# Substitutions in a minibinder against Phascolarctobacterium carbonic anhydrase

The target is carbonic anhydrase from Phascolarctobacterium.

Target sequence: MATLLQEILTNNHEFLANNKCTKEISKYPQKKFALLTCMDTRLVELINKALGIHRGDAKIIQNAGTSLIGEMGETVKSLLLTIYVFDIKEIFIVGHYDCGVALTSSKDILHNMRSRGVSEQQLKLIEKDFQVWLDPYTDPAKNVLTVIKKLKANPFIPNDIPIHGLIIDPHTGKLDLLADGYKET

Starting binder sequence: MSAIEDIKLDVKEARKKFKYSFKDLLKKVEELLDSYEEAKERGDDERAREEREHIIETLIRGITYFKRYNEVDKVKILINFLKRVEEEL

Co-folded model of the target and the binder:
């Protein structure tokens, strides 16, 4: 039985055999926006189709729950690079319904880590990090609005960059507008 | 037999009727009920208390989530399990 690595390398070989011409794509996004969204497996390809974007159009950042942790966490730093190095002009924050993060508590992940042999001493080192993130996260739509508020309050995010909030249905791709970044909210 | 066995069976049967996040939530409750039962069987009262609290918090979190999306049937099921856990465990 082939390993997943072997399957991926085989698929890549077939991909290269079927792609005789490759379009030259700029690292500067043609549509000049950054997208922050969730790593949910159901959004793979769906999010691009639902937003009508193709390779080269946007900078895409995906994480657990469409979250910002801290004022200068890794997601914020990624957004700053898109603004100051890659010349994006707008930001889209897109959460989704049926979000597993909204139903996950810090106790859930600690419980599962313990079941796999992580010691109580090790769990104590990380429990607060999960508590401050997961335990207040109860509503993906509310989280999108909270993320926008955090970005607007961040002094390194320029105030002339509109930040839009949307929520997508991971089953249908339907988008609902939560915040229009062209209007003051 | 025991209250825990009755609750576990009913959670398992409810889980079979649903899909997606609600099914996953009930699977989590089922696993926590197993952990609670294991702690009780070995006399680990502190762990059993912690697992009971975790079950209650999981049910409350689900109630809050599904109520926001007007999932009345799911909320009613979770409230029933919450009452049984609080009263019988």
């Amino acid at each position: 039985m082939a390993t997943l690595l072997q399957e991926i390398l085989t698929n890549n070989h077939e991909f290269l055999a079927n792609n005789k011409c490759t379009k030259e794509i700029s690292k500067y996004p043609q549509k000049k926006f950054a997208l922050l969204t969730c790593m949910d497996t159901r959004l793979v390809e769906l999010i691009n189709k639902a937003l009508g974007i193709h390779r080269g159009d946007a900078k895409i950042i995906q994480n657990a729950g469409t979250s910002l942790i801290g004022e200068m966490g890794e997601t914020v730093k990624s957004l700053l690079l898109t603004i100051y190095v890659f010349d994006i002009k707008e930001i889209f924050i897109v959460g989704h319904y049926d979000c597993g993060v909204a139903l996950t508590s810090s106790k859930d992940i600690l419980h599962n880590m313990r079941s796999r042999g992580v010691s109580e001493q090790q769990l104590k080192l990380i429990e607060k990090d999960f508590q401050v993130w997961l335990d207040p996260y109860t509503d993906p739509a509310k989280n999108v609005l909270t993320v926008i508020k955090k970005l607007k309050a961040n002094p390194f995010i320029p105030n002339d960059i509109p930040i839009h909030g949307l929520i997508i249905d991971p089953h249908t791709g339907k988008l609902d507008l939560l915040a229009d970044g062209y209007k003051e909210t | 037999m025991s209250a825990i066995e009755d609750i576990k069976l009913d959670v398992k049967e409810a889980r079979k009727k649903f899909k997606y996040s609600f099914k996953d939530l009930l699977k989590k409750v089922e696993e926590l009920l197993d952990s609670y039962e294991e702690a009780k069987e070995r006399g680990d009262d502190e762990r059993a208390r912690e697992e009971r609290e975790h079950i209650i918090e999981t049910l409350i979190r689900g109630i809050t989530y599904f109520k926001r999306y007007n999932e009345v049937d799911k909320v009613k099921i979770l409230i029933n399990f919450l009452k049984r856990v609080e009263e019988e465990l």

All structures and binding effects described here are computed predictions, not experimental measurements.

## L to V at position 32

Changing L to V at position 32, in the binder's second helix, gives a far poorer predicted binder than the starting design. L32 rests against the target's H111, whereas the variant cannot be placed reliably on the target. Valine is shorter and less suited to helices, which may matter in this sequence, but the cause is uncertain. The starting design remains the running best.

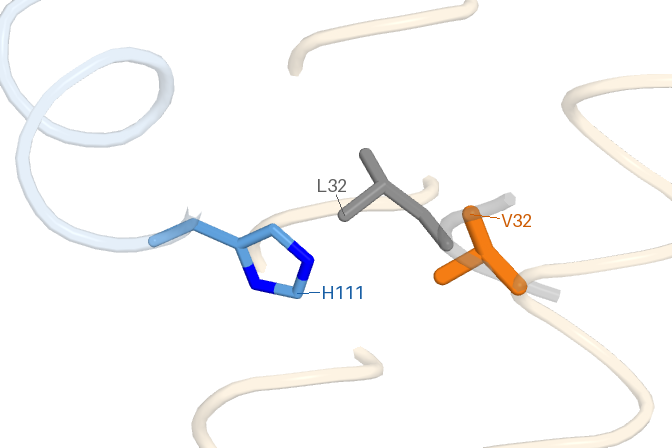
L to V at position 32, overlaid on the earlier pose, with the old side chain gray, the new one orange and target H111 blue. Each close-up shows one of several predicted models, with close polar atoms joined by dashes; the text follows the consensus of the predictions, so the two can differ.

## E to K at position 31

With E to K at position 31, also in helix 2, predicted binding is about the same. Neither side chain keeps a steady contact with the target, which may be why reversing the charge matters little here. The substitution is not kept.

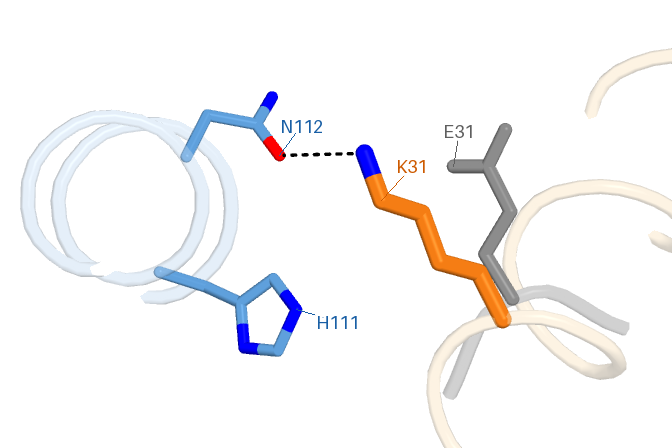
E to K at position 31, with target H111 and N112.

## R to S at position 61

The variant with R to S at position 61, in helix 3, underperforms in silico. R61 hydrogen-bonds to the target backbone at A102, T104, L134, D135 and Y137, and lies against L103 and S105. Arginine's long side chain ends in a guanidinium group that can donate to several backbone carbonyls at once. Serine is probably too short to replace it, and the variant has no dependable docking position. R61 stays.

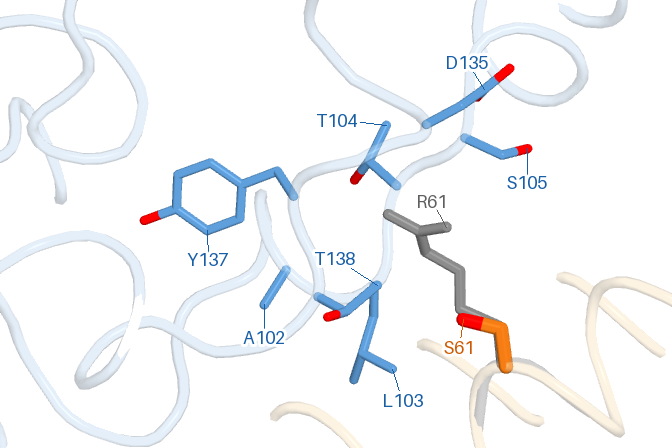
R to S at position 61, with target residues including A102, T104, D135 and Y137.

## Y to L at position 20, S to L at 35, R to M at 61

Combining Y to L at position 20, S to L at position 35 and R to M at position 61 is predicted to weaken binding greatly. In the running best, the loop residue Y20 touches target H171, and S35 in helix 2 grazes target H111. The variant's placement is uncertain. Methionine cannot reproduce arginine's hydrogen bonds, a plausible cost, though the three effects cannot be separated. None is kept.

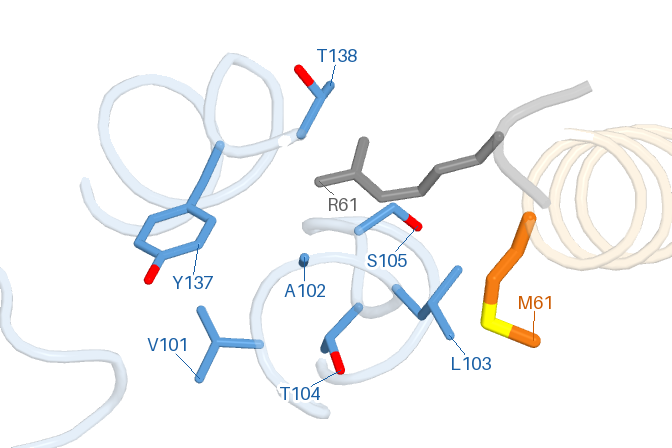
R to M at position 61, overlaid on the earlier pose, with target V101 to S105, Y137 and T138.

## S to F at position 21, L to S at 32, E to Y at 57

This variant carries S to F at position 21, L to S at position 32 and E to Y at position 57, and it underperforms by a wide margin in silico. Beforehand, S21 in helix 2 hydrogen-bonds to target D98, L32 meets target H111, and E57 in helix 3 forms a salt bridge with target K107. No reliable complex emerges afterward. Losing a small hydrogen-bond donor, a hydrophobic contact or a complementary charge could each contribute. The running best stands.

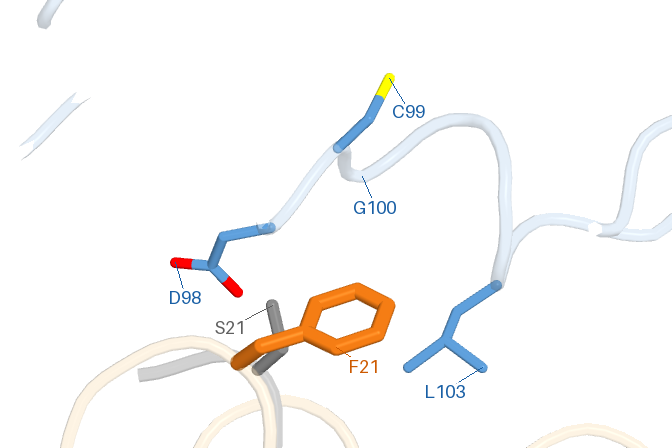
S to F at position 21, with target D98, C99, G100 and L103.

## E to K at position 38

Substituting E to K at position 38 leaves predicted binding essentially unchanged. This helix 2 position has no lasting target contact with either residue. Elsewhere, binder R61 loses its hydrogen bond to target T104 and binder F66 parts from target L103, apparently at little cost. The substitution is not carried forward.

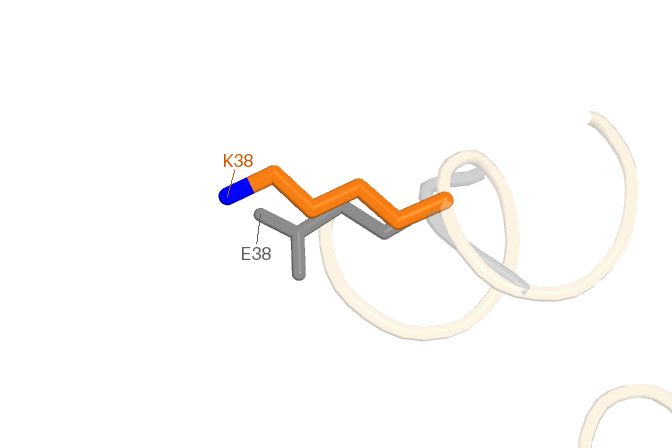
E to K at position 38, with no target residue close enough to draw.

## Y to G at position 20, L to V at 32, E to K at 86

Together, Y to G at position 20, L to V at position 32 and E to K at position 86 make a better predicted binder. G20 gives up the contact with target H171, V32 keeps the one with target H111, and position 86 in helix 4 has no steady partner on the target. Binder Y65 shifts its hydrogen bond from the backbone of target D98 to its side chain, while R61 loses its bonds to target T104 and L134.

These contacts do not clearly explain the gain. Notice that V32 is very costly alone yet acceptable in this company, perhaps because a flexible glycine in the loop lets the helices settle differently. All three substitutions enter the running best.

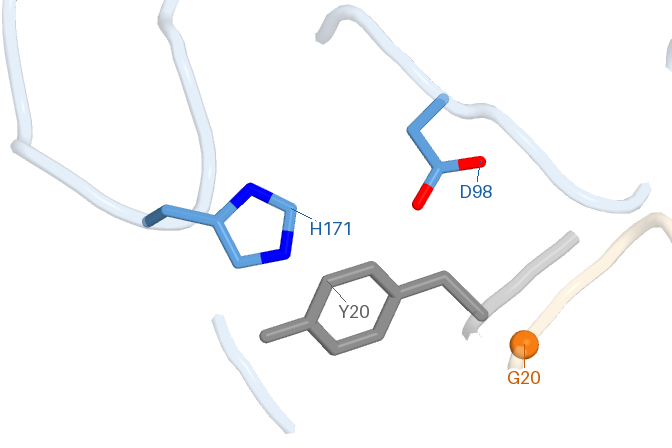
Y to G at position 20, with target D98 and H171.

## K to V at position 28, H to D at 54, G to V at 62

A variant with K to V at position 28, H to D at position 54 and G to V at position 62 is predicted to bind much more weakly. K28 in helix 2 forms a salt bridge with target D108 and a hydrogen bond to the target backbone at L103. In helix 3, H54 lies against target K107 and H111 and hydrogen-bonds to D108, while G62 just brushes L103.

The variant has no well-defined binding position. An aspartate might repel target D108, and valine at 62 might crowd the interface, but neither is tested alone. All three are dropped.

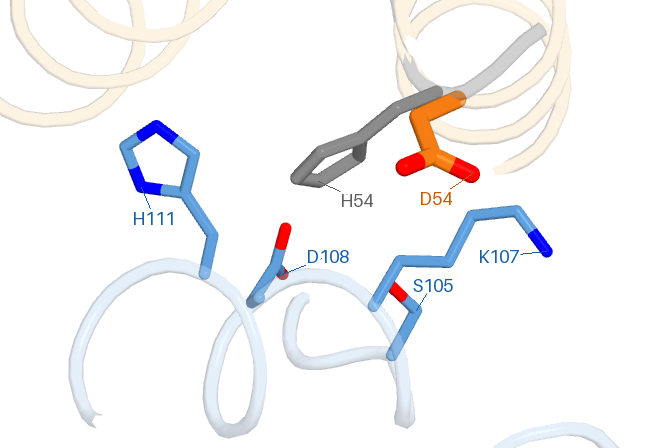
H to D at position 54, overlaid on the earlier pose, with target S105, K107, D108 and H111.

## K to Q at position 28

On its own, K to Q at position 28 outperforms the running best in silico. Glutamine gives up the salt bridge to target D108 and the backbone bond to L103, but stays against D108 and hydrogen-bonds to target N112. Elsewhere, binder L25 meets target L103, the backbone of binder S21 bonds to target D98, and R61 regains its bond to target L134. Binder Y65 loses its bond to D98, and R61 its contact with target T104.

A neutral amide may let helix 2 seat better, so a salt bridge is not automatically the best option. Q28 is carried forward.

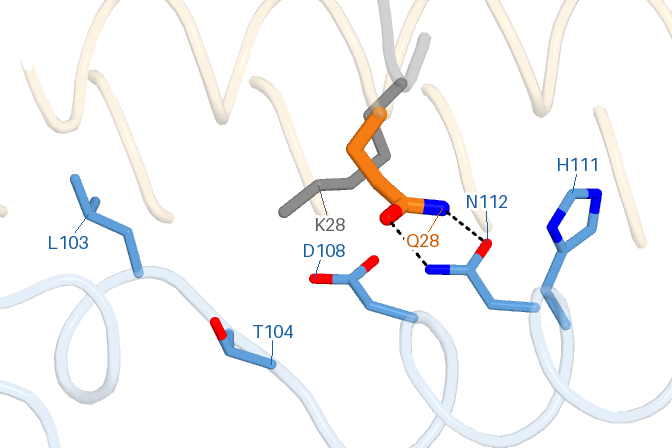
K to Q at position 28, with target L103, T104, D108, H111 and N112.

## F to Q at position 22, Q to M at 28, E to W at 57

The combination of F to Q at position 22, Q to M at position 28 and E to W at position 57 is a poorer predicted binder. Q22 in helix 2 skims target D98 and L103, where F22 has no steady contact. M28 touches target D108 and H111 but lacks the bond to N112, and W57 lies against target K107 without a salt bridge.

The binder also loses the links from S21 to target D98, L25 to target L103 and S35 to target H111. Nonpolar contact seems an inadequate replacement for the polar pairings, although no substitution is isolated. The variant is set aside.

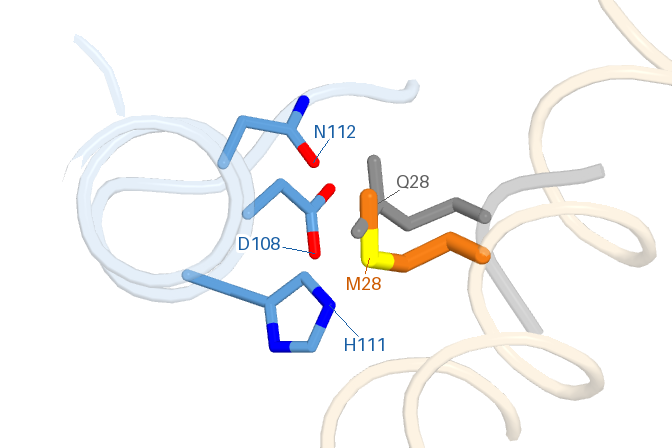
Q to M at position 28, with target D108, H111 and N112.

## I to A at position 77

With I to A at position 77, the design performs about as well in silico as the running best. Neither residue at this helix 4 position engages the target steadily, consistent with the lack of effect. I77 is retained.

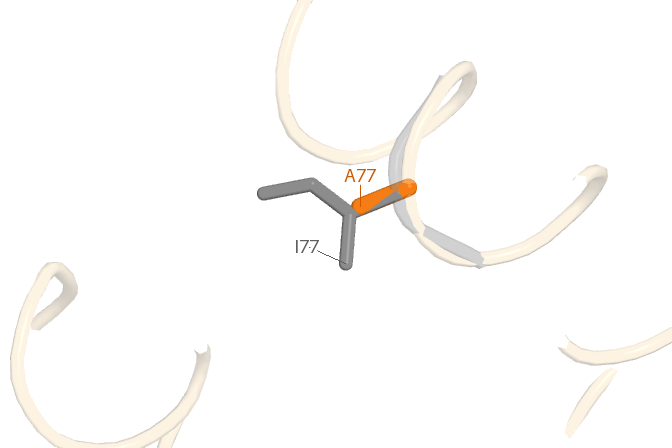
I to A at position 77, with no target residue near enough to show.

## R to I at position 61

Predicted binding is far weaker after R to I at position 61. In the running best, R61 bonds to the target backbone at A102, L134, D135 and Y137 and leans on L103. The variant cannot be docked with confidence. Isoleucine's branched hydrocarbon side chain offers neither the reach nor the donors that this backbone-lined site appears to need. R61 stays.

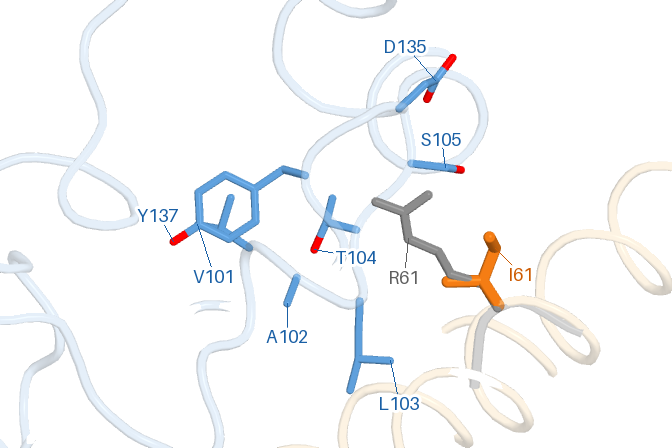
R to I at position 61, overlaid on the earlier pose, with target V101 to S105, D135 and Y137.

## L to F at position 25, R to E at 47, H to Y at 54

Making L to F at position 25, R to E at position 47 and H to Y at position 54 yields a much poorer predicted binder. L25 in helix 2 contacts target L103. R47 in helix 3 pairs with target E120 while sitting near the like-charged R114, and H54 bonds to target D108.

The variant's position on the target is unresolved. Glutamate could simply trade repulsion from R114 for repulsion from E120, and the larger aromatic rings may not fit, but the blame cannot be divided. None is adopted.

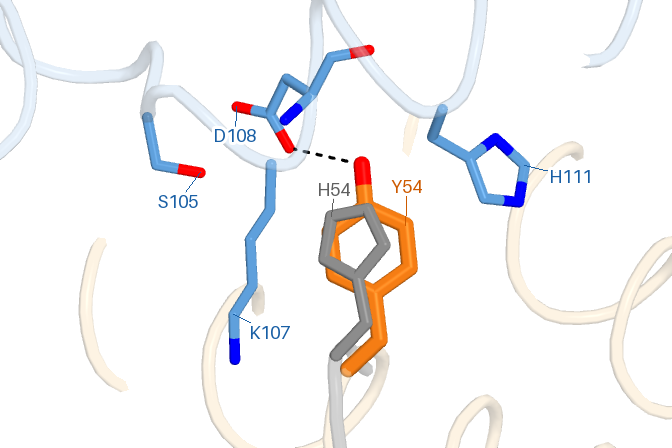
H to Y at position 54, with target S105, K107, D108 and H111.

## L to N at position 25, Q to W at 28, R to K at 61

With L to N at position 25, Q to W at position 28 and R to K at position 61, the variant greatly underperforms in silico. N25 still touches target L103 and adds hydrogen bonds to its backbone and to D108. W28 lies against target D108 and N112 without glutamine's hydrogen bond. K61 bonds to the target backbone at T104, L134 and Y137, but misses A102 and D135.

Binder F22 and E31 gain contacts, while S35, F66 and R68 lose some. Lysine may be an imperfect mimic of the flat guanidinium group, but the contacts do not explain so large a drop. A well-connected interface can still fare badly, and the running best is unchanged.

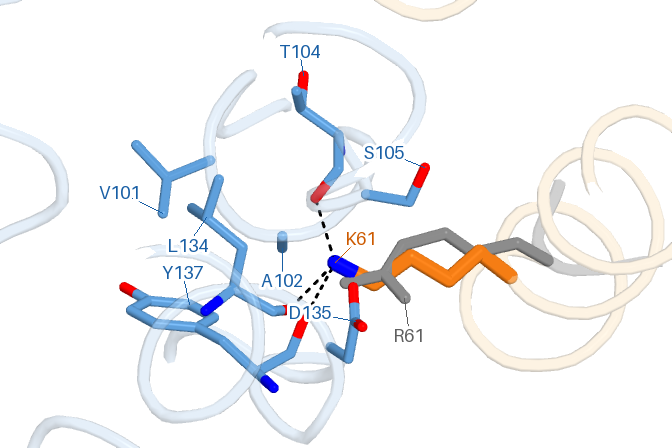
R to K at position 61, with target residues including A102, T104, L134, D135 and Y137.

## S to Y at position 35

The single substitution S to Y at position 35 is predicted to weaken binding sharply. S35 hydrogen-bonds to target H111, whereas tyrosine only rests against it. The bulky ring probably carries its hydroxyl too far out to keep that bond. S35 is retained.

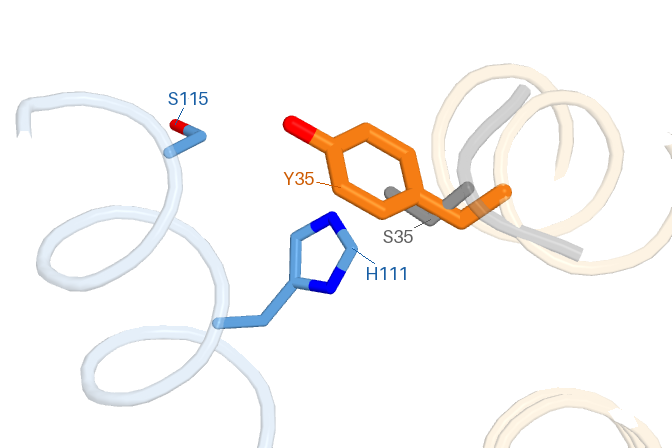
S to Y at position 35, with target H111 and S115.

## E to D at position 51

Changing E to D at position 51, in helix 3, makes no appreciable difference to predicted binding. Both acids only graze target H111. Binder R47 gains contact with target R114, and binder S35 loses its bond to H111. That tolerated loss suggests that tyrosine's bulk, beyond the missing bond, matters in the previous variant. E51 stays.

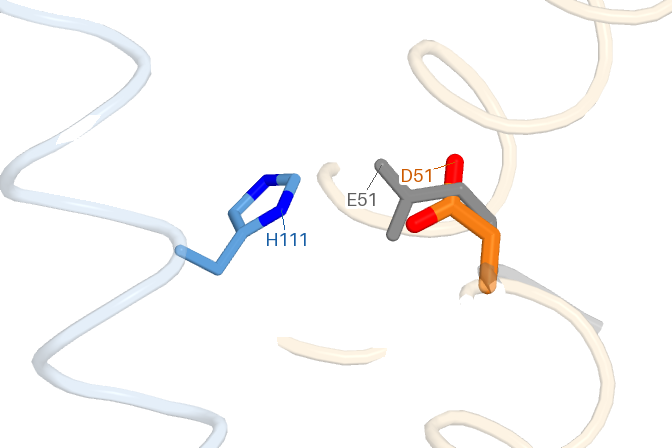
E to D at position 51, with target H111.

## E to K at position 31

Applied to the current running best, E to K at position 31 gives a variant predicted to bind more tightly. Both residues make only glancing contact with target H111 and N112, and binder S35 now also nestles against H111. The contacts explain little of the gain. The same substitution is neutral in the starting design, so its value appears to depend on the intervening changes. K31 is kept.

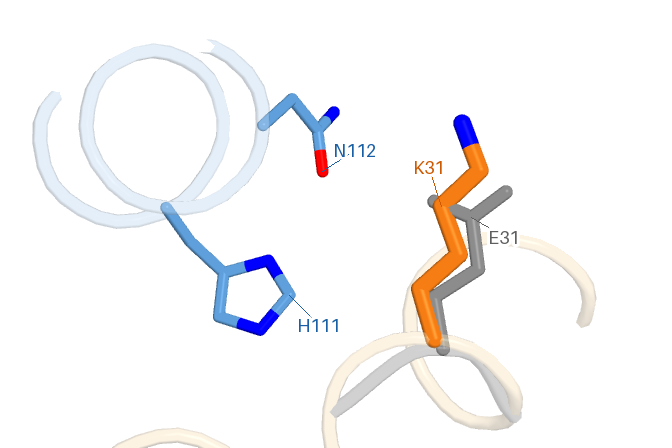
E to K at position 31, alongside target H111 and N112.

## The final design

The overall best is a far better predicted binder than the start, and its modelled interface is confident. It carries Y to G at position 20, K to Q at position 28, E to K at position 31, L to V at position 32 and E to K at position 86.

Final binder sequence: MSAIEDIKLDVKEARKKFKGSFKDLLKQVEKVLDSYEEAKERGDDERAREEREHIIETLIRGITYFKRYNEVDKVKILINFLKRVKEEL

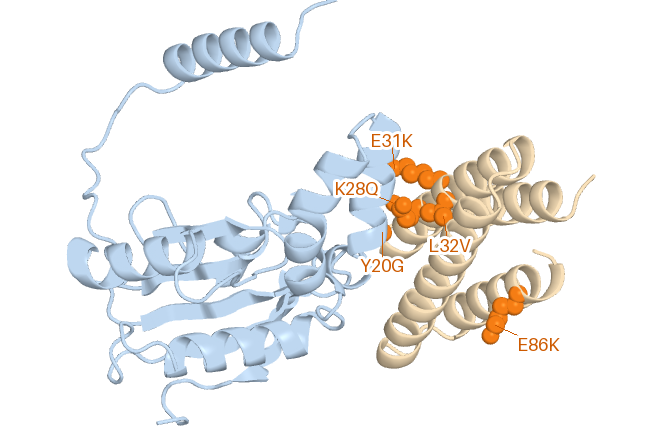
The whole final complex, with the target pale blue, the binder pale orange and side chains that differ from the start as orange spheres.

## What this target wants from a binder

The predictions favor keeping the contact face of helix 3 intact. Its center is R61, whose long, hydrogen-bonding side chain reaches the target backbone at A102, T104, L134, D135 and Y137. Every variant replacing it underperforms in silico. Around it, binder E57, R47 and R68 pair with the opposite charges of target K107, E120 and D139, and H54 bonds to target D108. The binder's aromatic Y65 and F66 cover target L103, while Y69 meets target Y97 and D139. These supporting roles rest on modelled contacts, since none of those positions is changed alone.

On helix 2, the predictions favor modest side chains: serines at 21 and 35 for target D98 and H111, a neutral amide at 28 for target D108 and N112, and aliphatic residues at 25 and 32 for target L103 and H111. Lysine at 31 helps only in the later sequence, and valine at 32 is supported only alongside G20 and K86.

They disfavor short or nonpolar residues at 61, a bulky ring at 35, and combinations that trade polar pairings for large hydrophobic side chains.